The target is an XRE family transcriptional regulator from Campylobacter, possibly a single domain of it.

Target sequence: MQSFKWQISKRLKQAMRERDIDNLTLVRRTDELYSRSHPGHDEDMRAEVYTVLDEYAPNVDIEIFDLVCKILDVKIELGKDA

Starting antibody Fv, with heavy (HC) and light (LC) chains each numbered sequentially: VH: QVQLQESGPGLVKPSETLSLTCTVSGGSVSSRSSSWGWIRQPPGKGLEWIGSIFGSGVTFYNPSLKSRVTISVDTSKNQFSLKMNSMTAADTAVYYCAREEHEYDDAYGTLILARINYWGQGTLVTVSS VL: QSALTQPPSVSGAPGQRVAISCTGSSANIGTNNHVHWYQQLPRTAPKLLIYGGNKRASGVPDRFSGSQSGTSASLVITGLQPEDEADYFCQSSDYSRRAAVFGTGTKVTVL

Computed backbone of the complex, before any changes:
């Protein structure tokens, strides 16, 4: 069984293909959203975004992960006890 | 002009933990465009990369050292640090901190560990009883 | 701890050309995986000399040049000067290990 990180990274890349969003466009949109809550930010976010996309990168910035999911309209729902 | 200065003990006893700190001036350790590395060089020998930390907190470690190494950042002091457990005589070396410039493969969406464009002066760490 | 392979030493008289090879694999040298070179003068920290396979760092004389082809790279020093006597290391990133790797090092001796 592939890890959660592997599975979600594959899902995010598939969402990118479906929406015709390339890597640099995703980075730019992530930076735009990130800058709203981090005034004065003007730095390149490729390391953070590419780590989210990489199936084999075990560490992610959870805030950046959330932004990428929002940009790609990938919804992650927590299960409830039934 | 980025400047890097190592600090820490020059002598460590066998089996104990090395703790080194690198103080950065002329730049920010929290910069997302930079990564910060530790490299060592045993006397008269070659260079060995220990690991790197990005401003985001993401770390990469040399697989041969990974089980004993922790790199961390302290943004309030503009410093990053190395801890290396279970030191032996084979770990005697000059330890350098460094600022690295990343490379990216944007077609594949991947990070390439970069060149080292600024080196500290180095600090000799001797492991001896 | 994979290393890139370099000759242990090369030598030349002042004014001559020397070349240093750096041999790797498809995991660590290739079209999108560039080789960088560092010069280490005696008792000093290394300094960046060549990056991106063929680009000179600021302040590096024209007599230093780099090239990269296949899974190998080369540093060439033309017009060899006595101050070029140093250790030279190549460095790249190894994708399979997700690690930076250095070459074994080459001592350049000026005769």
């Amino acid at each position: 069984m592939q890890s959660f990180k592997w599975q979600i990274s594959k899902r995010l890349k598939q969402a990118m293909r479906e929406r015709d969003i390339d890597n640099l466009t995703l980075v730019r949109r992530t930076d735009e959203l990130y800058s709203r809550s981090h005034p004065g930010h003007d730095e390149d976010m490729r390391a953070e975004v590419y780590t989210v996309l990489d199936e084999y990168a075990p560490n992610v910035d959870i805030e950046i992960f959330d932004l990428v999911c929002k940009i790609l309209d990938v919804k992650i729902e927590l299960g409830k006890d039934a | 002009q980025v400047q890097l200065q190592e600090s820490g003990p020059g002598l460590v006893k066998p089996s104990e933990t090395l703790s080194l700190t690198c103080t950065v001036s002329g730049g920010s350790v929290s910069s997302r465009s930079s990564s910060w590395g530790w490299i060592r060089q045993p006397p008269g020998k070659g260079l060995e990369w220990i690991g790197s930390i990005f401003g985001s907190g993401v770390t990469f470690y040399n697989p041969s050292l990974k089980s004993r190494v922790t790199i961390s950042v302290d943004t309030s002091k503009n410093q990053f640090s190395l801890k290396m457990n279970s030191m032996t005589a084979a770990d005697t070396a000059v330890y350098y901190c460094a600022r690295e410039e990343h490379e990216y493969d944007d077609a594949y969406g991947t990070l390439i560990l970069a060149r080292i464009n600024y080196w500290g002066q180095g600090t000799l760490v001797t492991v001896s009883s | 701890q994979s290393a890139l392979t370099q000759p242990p030493s090369v030598s030349g008289a002042p004014g001559q050309r020397v070349a240093i090879s750096c041999t790797g694999s498809s995991a660590n040298i290739g079209t999108n995986n560039h080789v960088h070179w560092y010069q280490q003068l005696p008792r000093t920290a290394p300094k960046l000399l060549i990056y991106g396979g063929n680009k000179r760092a600021s302040g590096v004389p024209d007599r230093f040049s780099g090239s990269q082809s296949g899974t190998s790279a080369s540093l060439v020093i033309t017009g060899l000067q006595p101050e070029d006597e140093a250790d030279y290391f190549c460095q790249s990133s190894d994708y399979s290990r997700r690690a930076a790797v250095f070459g074994t090092g080459t001592k350049v001796t000026v005769l």

All structures and binding effects described here come from prediction, and none is measured.

## Trial 1: HC 57

What does HC p.Gly57Glu do in CDR-H2? It is expected to reduce affinity sharply. Gly57 has no steady contact with the target, and the variant yields no reliable pose. Glutamate may be repelled by the target's nearby Asp61, or the loop may need glycine's flexibility. The starting design stays.

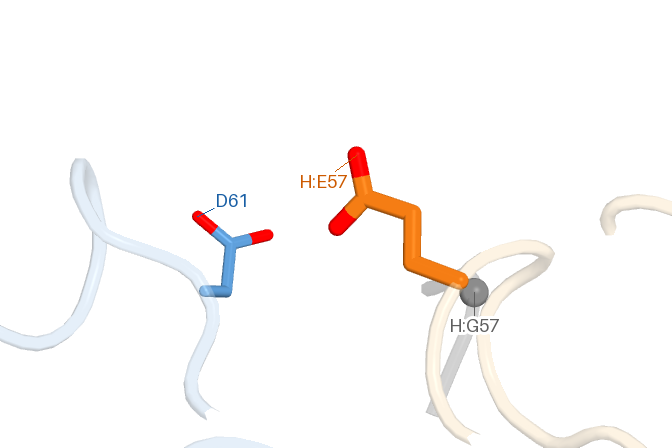
HC p.Gly57Glu laid onto the earlier pose near target Asp61, with the old side chain gray, the new one orange and target residues blue. Each close-up shows one of several predicted models, with close polar atoms joined by dashes; the text follows the consensus of the predictions, so the two can differ.

## Trial 2: HC 106 and 108

How do HC p.Asp106Ser and p.Tyr108Arg fare together in CDR-H3? The variant is a much poorer predicted binder, and no dependable pose emerges. Asp106 forms a salt bridge with target Arg46, hydrogen bonds with Tyr50 and, through backbone, Asn23, and rests against Leu24. HC Tyr108 only grazes target Asn23. Serine cannot supply the salt bridge, a plausible cause, though the new arginine may also matter. Neither is kept.

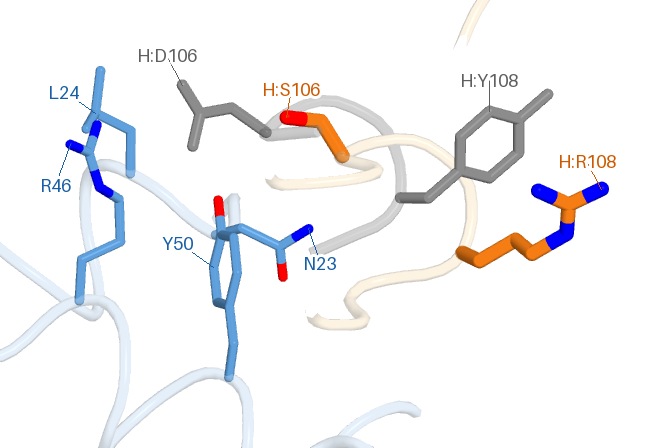
HC p.Asp106Ser and p.Tyr108Arg with target Asn23, Leu24, Arg46 and Tyr50.

## Trial 3: HC 109 and 111

What follows from HC p.Gly109Tyr with p.Leu111Trp in the same loop? The pair is predicted to weaken binding greatly. Originally Gly109 brushes target Asn23 and Tyr50, while HC Leu111 lies against target Ala47. The variant cannot be placed with confidence. Two large rings may crowd this surface, but their effects cannot be separated, and both are dropped.

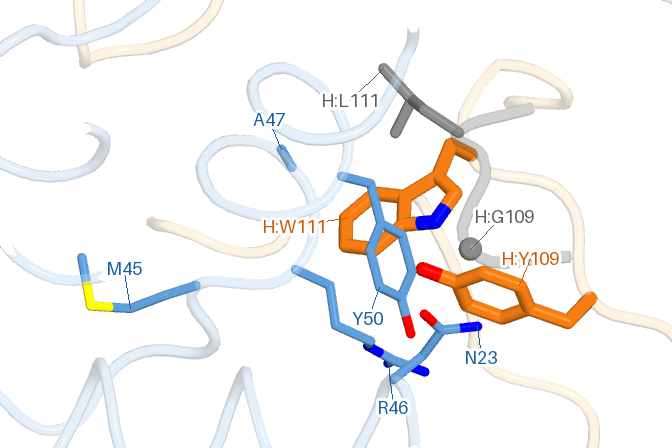
HC p.Gly109Tyr and p.Leu111Trp laid onto the earlier pose near target Asn23, Ala47 and Tyr50.

## Trial 4: HC 106 and 110, LC 98

What happens when HC p.Asp106Ile and p.Thr110Arg join LC p.Arg98Val in CDR-L3? Affinity is expected to fall steeply, and the pose becomes uncertain. HC Thr110 has only slight contact with target Tyr50 and Asp54, but the other two replacements remove charged partners: HC Asp106 for target Arg46, and LC Arg98 for target Asp54. Hydrophobic side chains cannot make these salt bridges, which may explain the loss. The starting design remains the best so far.

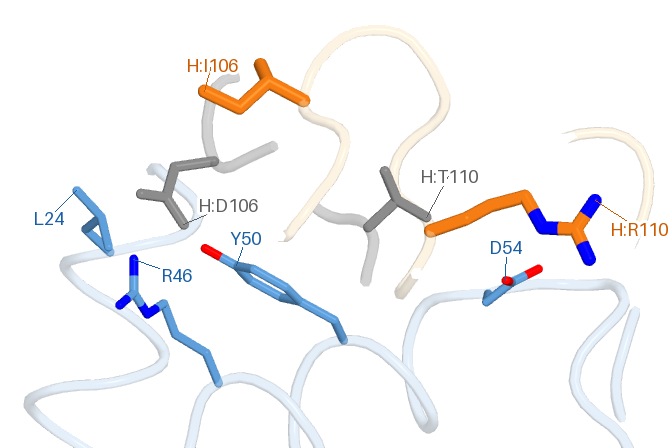
HC p.Asp106Ile and p.Thr110Arg laid onto the earlier pose near target Leu24, Arg46, Tyr50 and Asp54.

## Trial 5: HC 54

How does HC p.Phe54Leu affect CDR-H2? It gives a better predicted binder. Phenylalanine presses against target Ala47, whereas leucine only skims Ala47 and Glu48. The gains lie nearby: HC Val58 now meets target Val60 and Asp61, and HC Phe60 meets target Thr51. Removing the rigid ring may let the loop settle closer. Leu54 is carried forward.

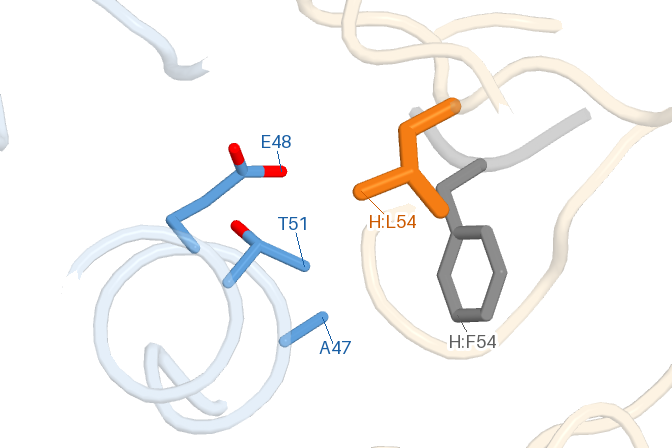
HC p.Phe54Leu with target Ala47, Glu48 and Thr51.

## Trial 6: HC 54

Does branching matter here, as tested by HC p.Leu54Ile? Predicted binding is essentially unchanged. Isoleucine touches target Ala47 and Glu48 as lightly as leucine does, although HC Val58 loses its contact with target Asp61. Such a loose fit probably cannot distinguish the two isomers. Leu54 stays.

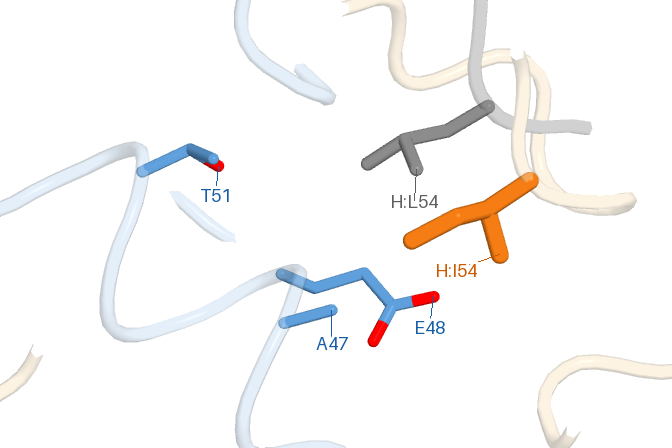
HC p.Leu54Ile with target Ala47, Glu48 and Thr51.

## Trial 7: HC 110 and 111

What comes of pairing HC p.Thr110Arg with p.Leu111Ile? Together they are expected to enhance affinity. Arg110 retains threonine's faint contact with target Tyr50 but not with Asp54, and HC Ile111 sits on target Ala47 as leucine did. HC Tyr104 gains a hydrogen bond to the Ala47 backbone, while HC Arg32 loses its bond to target Tyr34 and HC Val58 leaves target Val60 and Asp61. These mixed changes do not clearly explain the gain or assign it to either replacement. Both enter the best design so far.

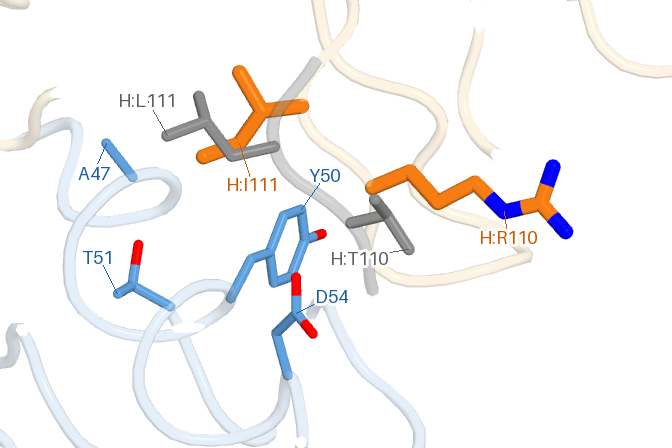
HC p.Thr110Arg and p.Leu111Ile with target Ala47, Tyr50, Thr51 and Asp54.

## Trial 8: HC 106 and 111

What is the effect of HC p.Asp106Trp plus p.Ile111His? They are predicted to weaken binding severely, leaving no credible pose. Tryptophan puts a bulky neutral ring where aspartate pairs with target Arg46 and Tyr50. Histidine puts a polar ring where isoleucine covers the methyl group of target Ala47. Either mismatch could be responsible, and neither replacement is retained.

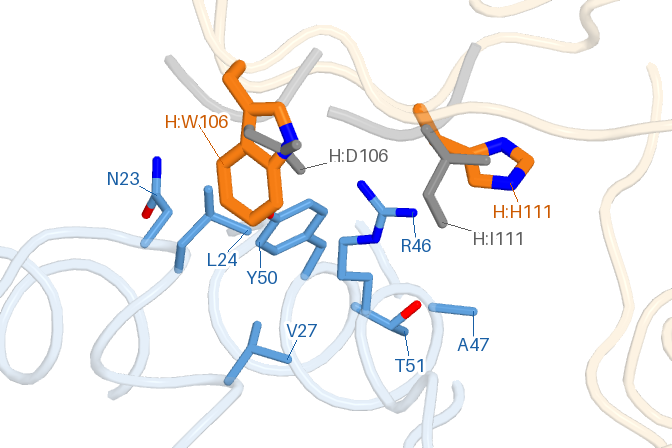
HC p.Asp106Trp and p.Ile111His laid onto the earlier pose near target Arg46, Ala47 and Tyr50.

## Trial 9: HC 104 and 109

How does CDR-H3 respond to HC p.Tyr104Glu and p.Gly109Ser? The result is a far poorer predicted binder, with a shifted pose. Tyr104 lies across target Arg46, Ala47 and Tyr50 and bonds to the Ala47 backbone. Glutamate instead contacts Leu24 and Arg46, with a backbone hydrogen bond to Tyr50. HC Ser109 bonds to target Asn23 and leans on Tyr50 and Leu53, exceeding glycine's light touch.

HC Ser31 and Arg32 also gain contacts, but HC Asp106 loses its hold on target Leu24, Arg46 and Tyr50. That disruption probably outweighs the additions. The pair is discarded.

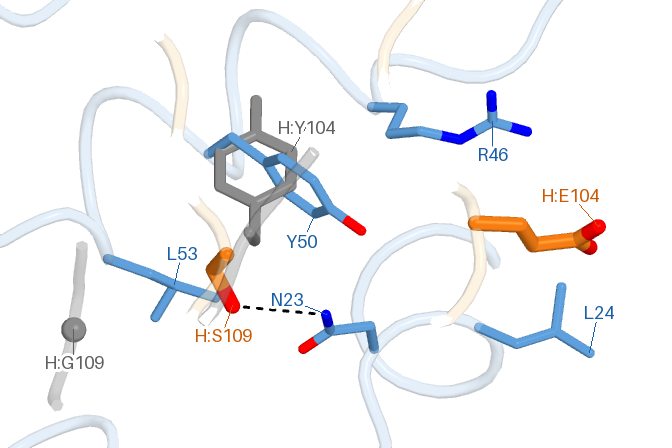
HC p.Tyr104Glu and p.Gly109Ser, with the old binder laid onto the new pose, beside target Asn23, Arg46, Tyr50 and Leu53.

## Trial 10: HC 109 to 111

What if HC p.Gly109Ser accompanies the reversions p.Arg110Thr and p.Ile111Leu? This combination is expected to reduce affinity substantially. Ser109 adds packing against target Tyr50 and Leu53, HC Thr110 makes only glancing contacts, and HC Leu111 sits more loosely on target Ala47 than isoleucine. CDR-H2 gains contacts, but hydrogen bonds from HC Tyr104 to target Ala47 and HC Ala107 to target Asn23 disappear. Undoing the trial 7 pair may be the cost, although serine's share is unknown. The trial 7 design stands.

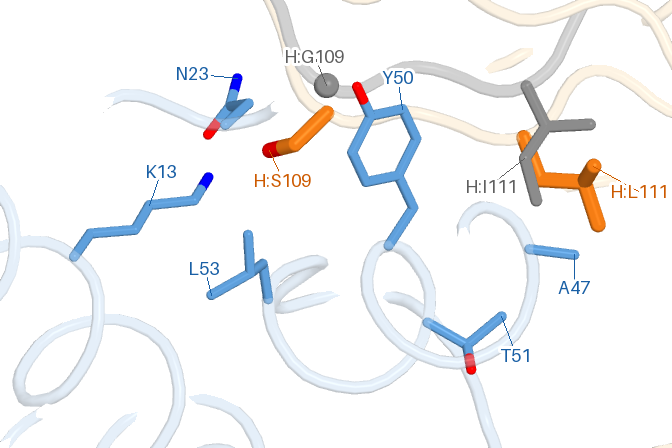
HC p.Gly109Ser and p.Ile111Leu with target Asn23, Ala47, Tyr50 and Leu53.

## Trial 11: HC 111

What does HC p.Ile111Gln do on its own? It is predicted to weaken binding markedly. Isoleucine's packing on target Ala47 gives way to faint contact with Ala47 and Tyr50, and HC Tyr104 loses its bond to the Ala47 backbone. A flexible, polar amide seems a poor cover for this small nonpolar patch. Ile111 stays.

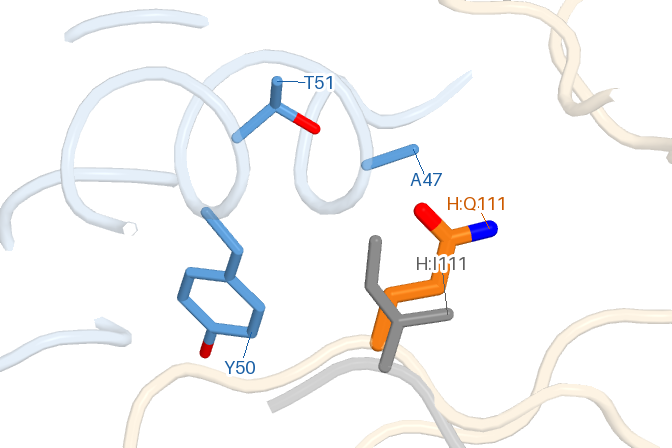
HC p.Ile111Gln with target Ala47, Tyr50 and Thr51.

## Trial 12: HC 54, 56 and 109

How do HC p.Leu54Arg, p.Ser56Ala and p.Gly109Ser work together? They are predicted to strengthen binding. Where leucine hardly reaches target Ala47, arginine packs against it, hydrogen bonds to its backbone and to Thr51, and forms a salt bridge with Glu48. HC Ala56 gives up serine's contact with target Glu48, and HC Ser109 settles against target Tyr50.

Elsewhere, HC Ser31 and Arg32 gain hydrogen bonds to target Glu43, Arg32 regains target Tyr34, and HC Tyr104 loses its bond to target Ala47. Arginine's reach and charge appear to suit this acidic site, though no variant isolates its contribution. Serine at HC 109, present in two earlier losses, is evidently tolerable here. All three are carried forward.

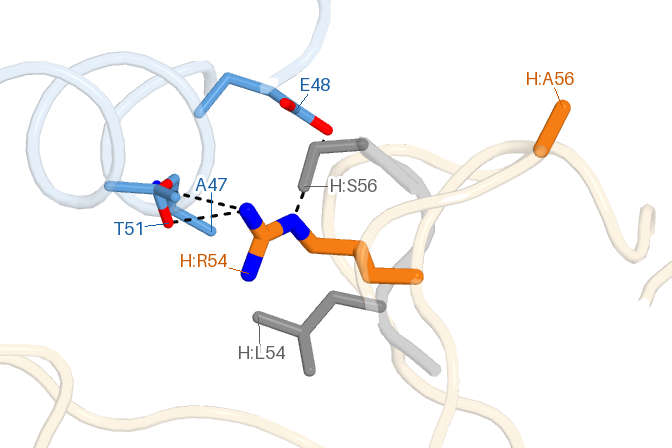
HC p.Leu54Arg and p.Ser56Ala, with the old binder laid onto the new pose, beside target Ala47, Glu48 and Thr51.

## Trial 13: HC 111

How does another hydrophobic residue compare, in HC p.Ile111Phe? It makes a much poorer predicted binder. Phenylalanine still rests on target Ala47, but HC Arg54 loses its hydrogen bond to that residue's backbone. The larger ring may disturb its neighbors, suggesting that shape matters as well as hydrophobicity. Ile111 is retained.

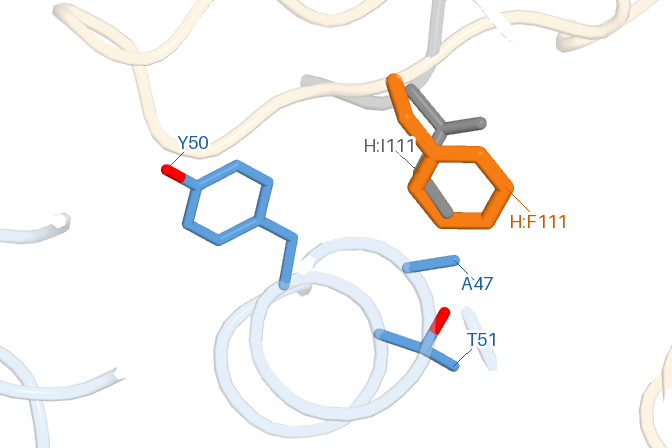
HC p.Ile111Phe with target Ala47, Tyr50 and Thr51.

## Trial 14: HC 33 and 114

What changes with HC p.Ser33Thr in CDR-H1 and p.Ala114Asn in CDR-H3? Expected affinity stays about level. Threonine trades serine's hydrogen bonds with target Glu43 for packing against Asp44, while HC Arg32 gains packing on target Glu43. These changes may cancel. Neither residue at HC 114 contacts the target steadily. The best design so far is unchanged.

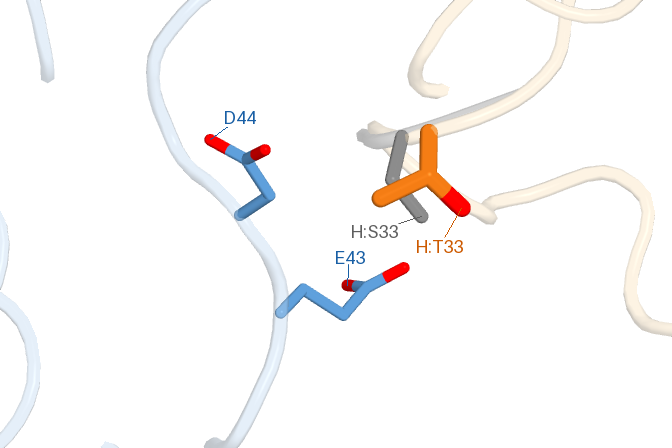
HC p.Ser33Thr with target Glu43 and Asp44.

## Trial 15: HC 104

What does HC p.Tyr104Asp do by itself? It is expected to reduce affinity drastically, and no trustworthy pose remains. Tyrosine spreads over target Arg46, Ala47 and Tyr50. A short carboxylate presumably cannot replace that broad surface, even with a positive arginine nearby, which also fits the result with glutamate. Tyr104 stays.

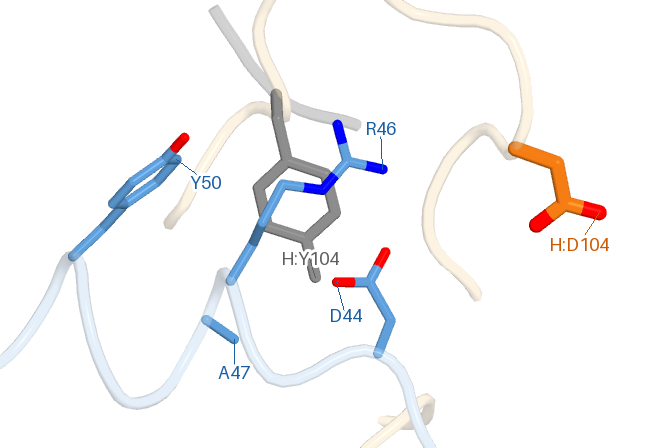
HC p.Tyr104Asp laid onto the earlier pose near target Asp44, Arg46, Ala47 and Tyr50.

## Trial 16: HC 107

What difference does HC p.Ala107Val make? Predicted binding hardly moves. Alanine grazes target Asn23, and valine makes a backbone hydrogen bond to it. The larger side chain adds no packing, so it probably has little to offer here. Ala107 is kept.

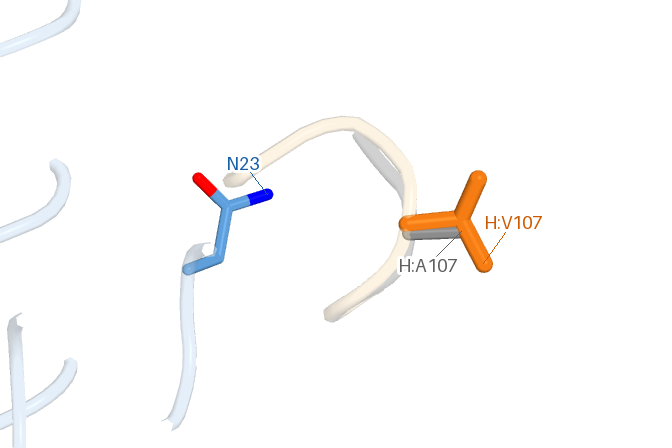
HC p.Ala107Val with target Asn23.

## Trial 17: HC 107 and 109, LC 98

What results from HC p.Ala107Gly and p.Ser109Asn with LC p.Arg98Thr? The set is predicted to weaken binding greatly, and the variant has no well-defined pose. Glycine may loosen the loop beside target Asn23, and asparagine may fit less well than serine against target Tyr50. Threonine removes the arginine that pairs with target Asp54 and lies against Tyr56. The blame cannot be divided, and none is adopted.

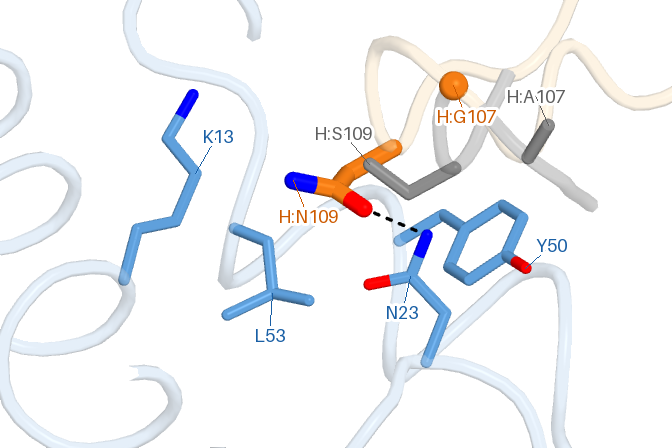
HC p.Ala107Gly and p.Ser109Asn with target Lys13, Asn23, Tyr50 and Leu53.

## What this target wants

The overall best design comes from trial 12 and is a far better predicted binder than the start, with a confidently modelled interface. It carries HC p.Phe54Arg, p.Ser56Ala, p.Gly109Ser, p.Thr110Arg and p.Leu111Ile.

Final sequence: VH: QVQLQESGPGLVKPSETLSLTCTVSGGSVSSRSSSWGWIRQPPGKGLEWIGSIRGAGVTFYNPSLKSRVTISVDTSKNQFSLKMNSMTAADTAVYYCAREEHEYDDAYSRIILARINYWGQGTLVTVSS VL: QSALTQPPSVSGAPGQRVAISCTGSSANIGTNNHVHWYQQLPRTAPKLLIYGGNKRASGVPDRFSGSQSGTSASLVITGLQPEDEADYFCQSSDYSRRAAVFGTGTKVTVL

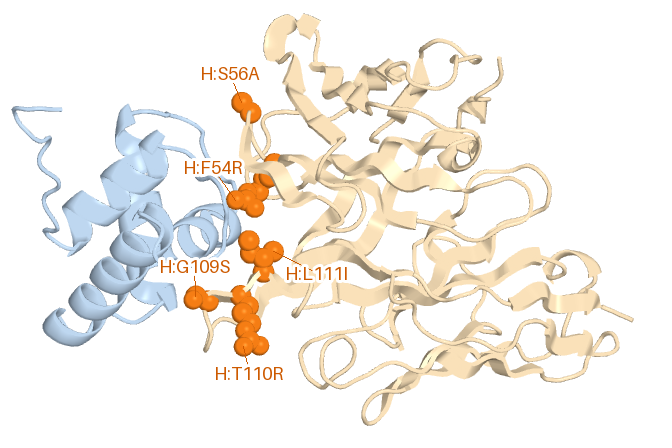
The whole final complex, with the target pale blue, the binder pale orange and side chains that differ from the start as orange spheres.

The predictions favor a close fit to the target helix bearing Arg46, Ala47 and Tyr50. That means an aromatic tyrosine at HC 104, a compact aliphatic isoleucine at HC 111 and a small residue at HC 109. Aspartate at HC 106 complements target Arg46 and Tyr50, and every variant replacing it fares much worse, though always alongside other replacements.

Around this core, the favored design meets target acids with arginines: HC 54 for Glu48, HC 32 for Glu48 and Asp61, and LC 98 for Asp54. Small polar residues add hydrogen bonds, from HC Ser31 and Ser33 to target Glu43 and from HC Thr59 to target Asn59. HC 33, 107 and 114 appear to tolerate modest changes.

The predictions argue against acidic residues at HC 57 or 104 and against polar or aromatic residues at HC 111. Less directly, they discourage removing the charge at HC 106 or LC 98.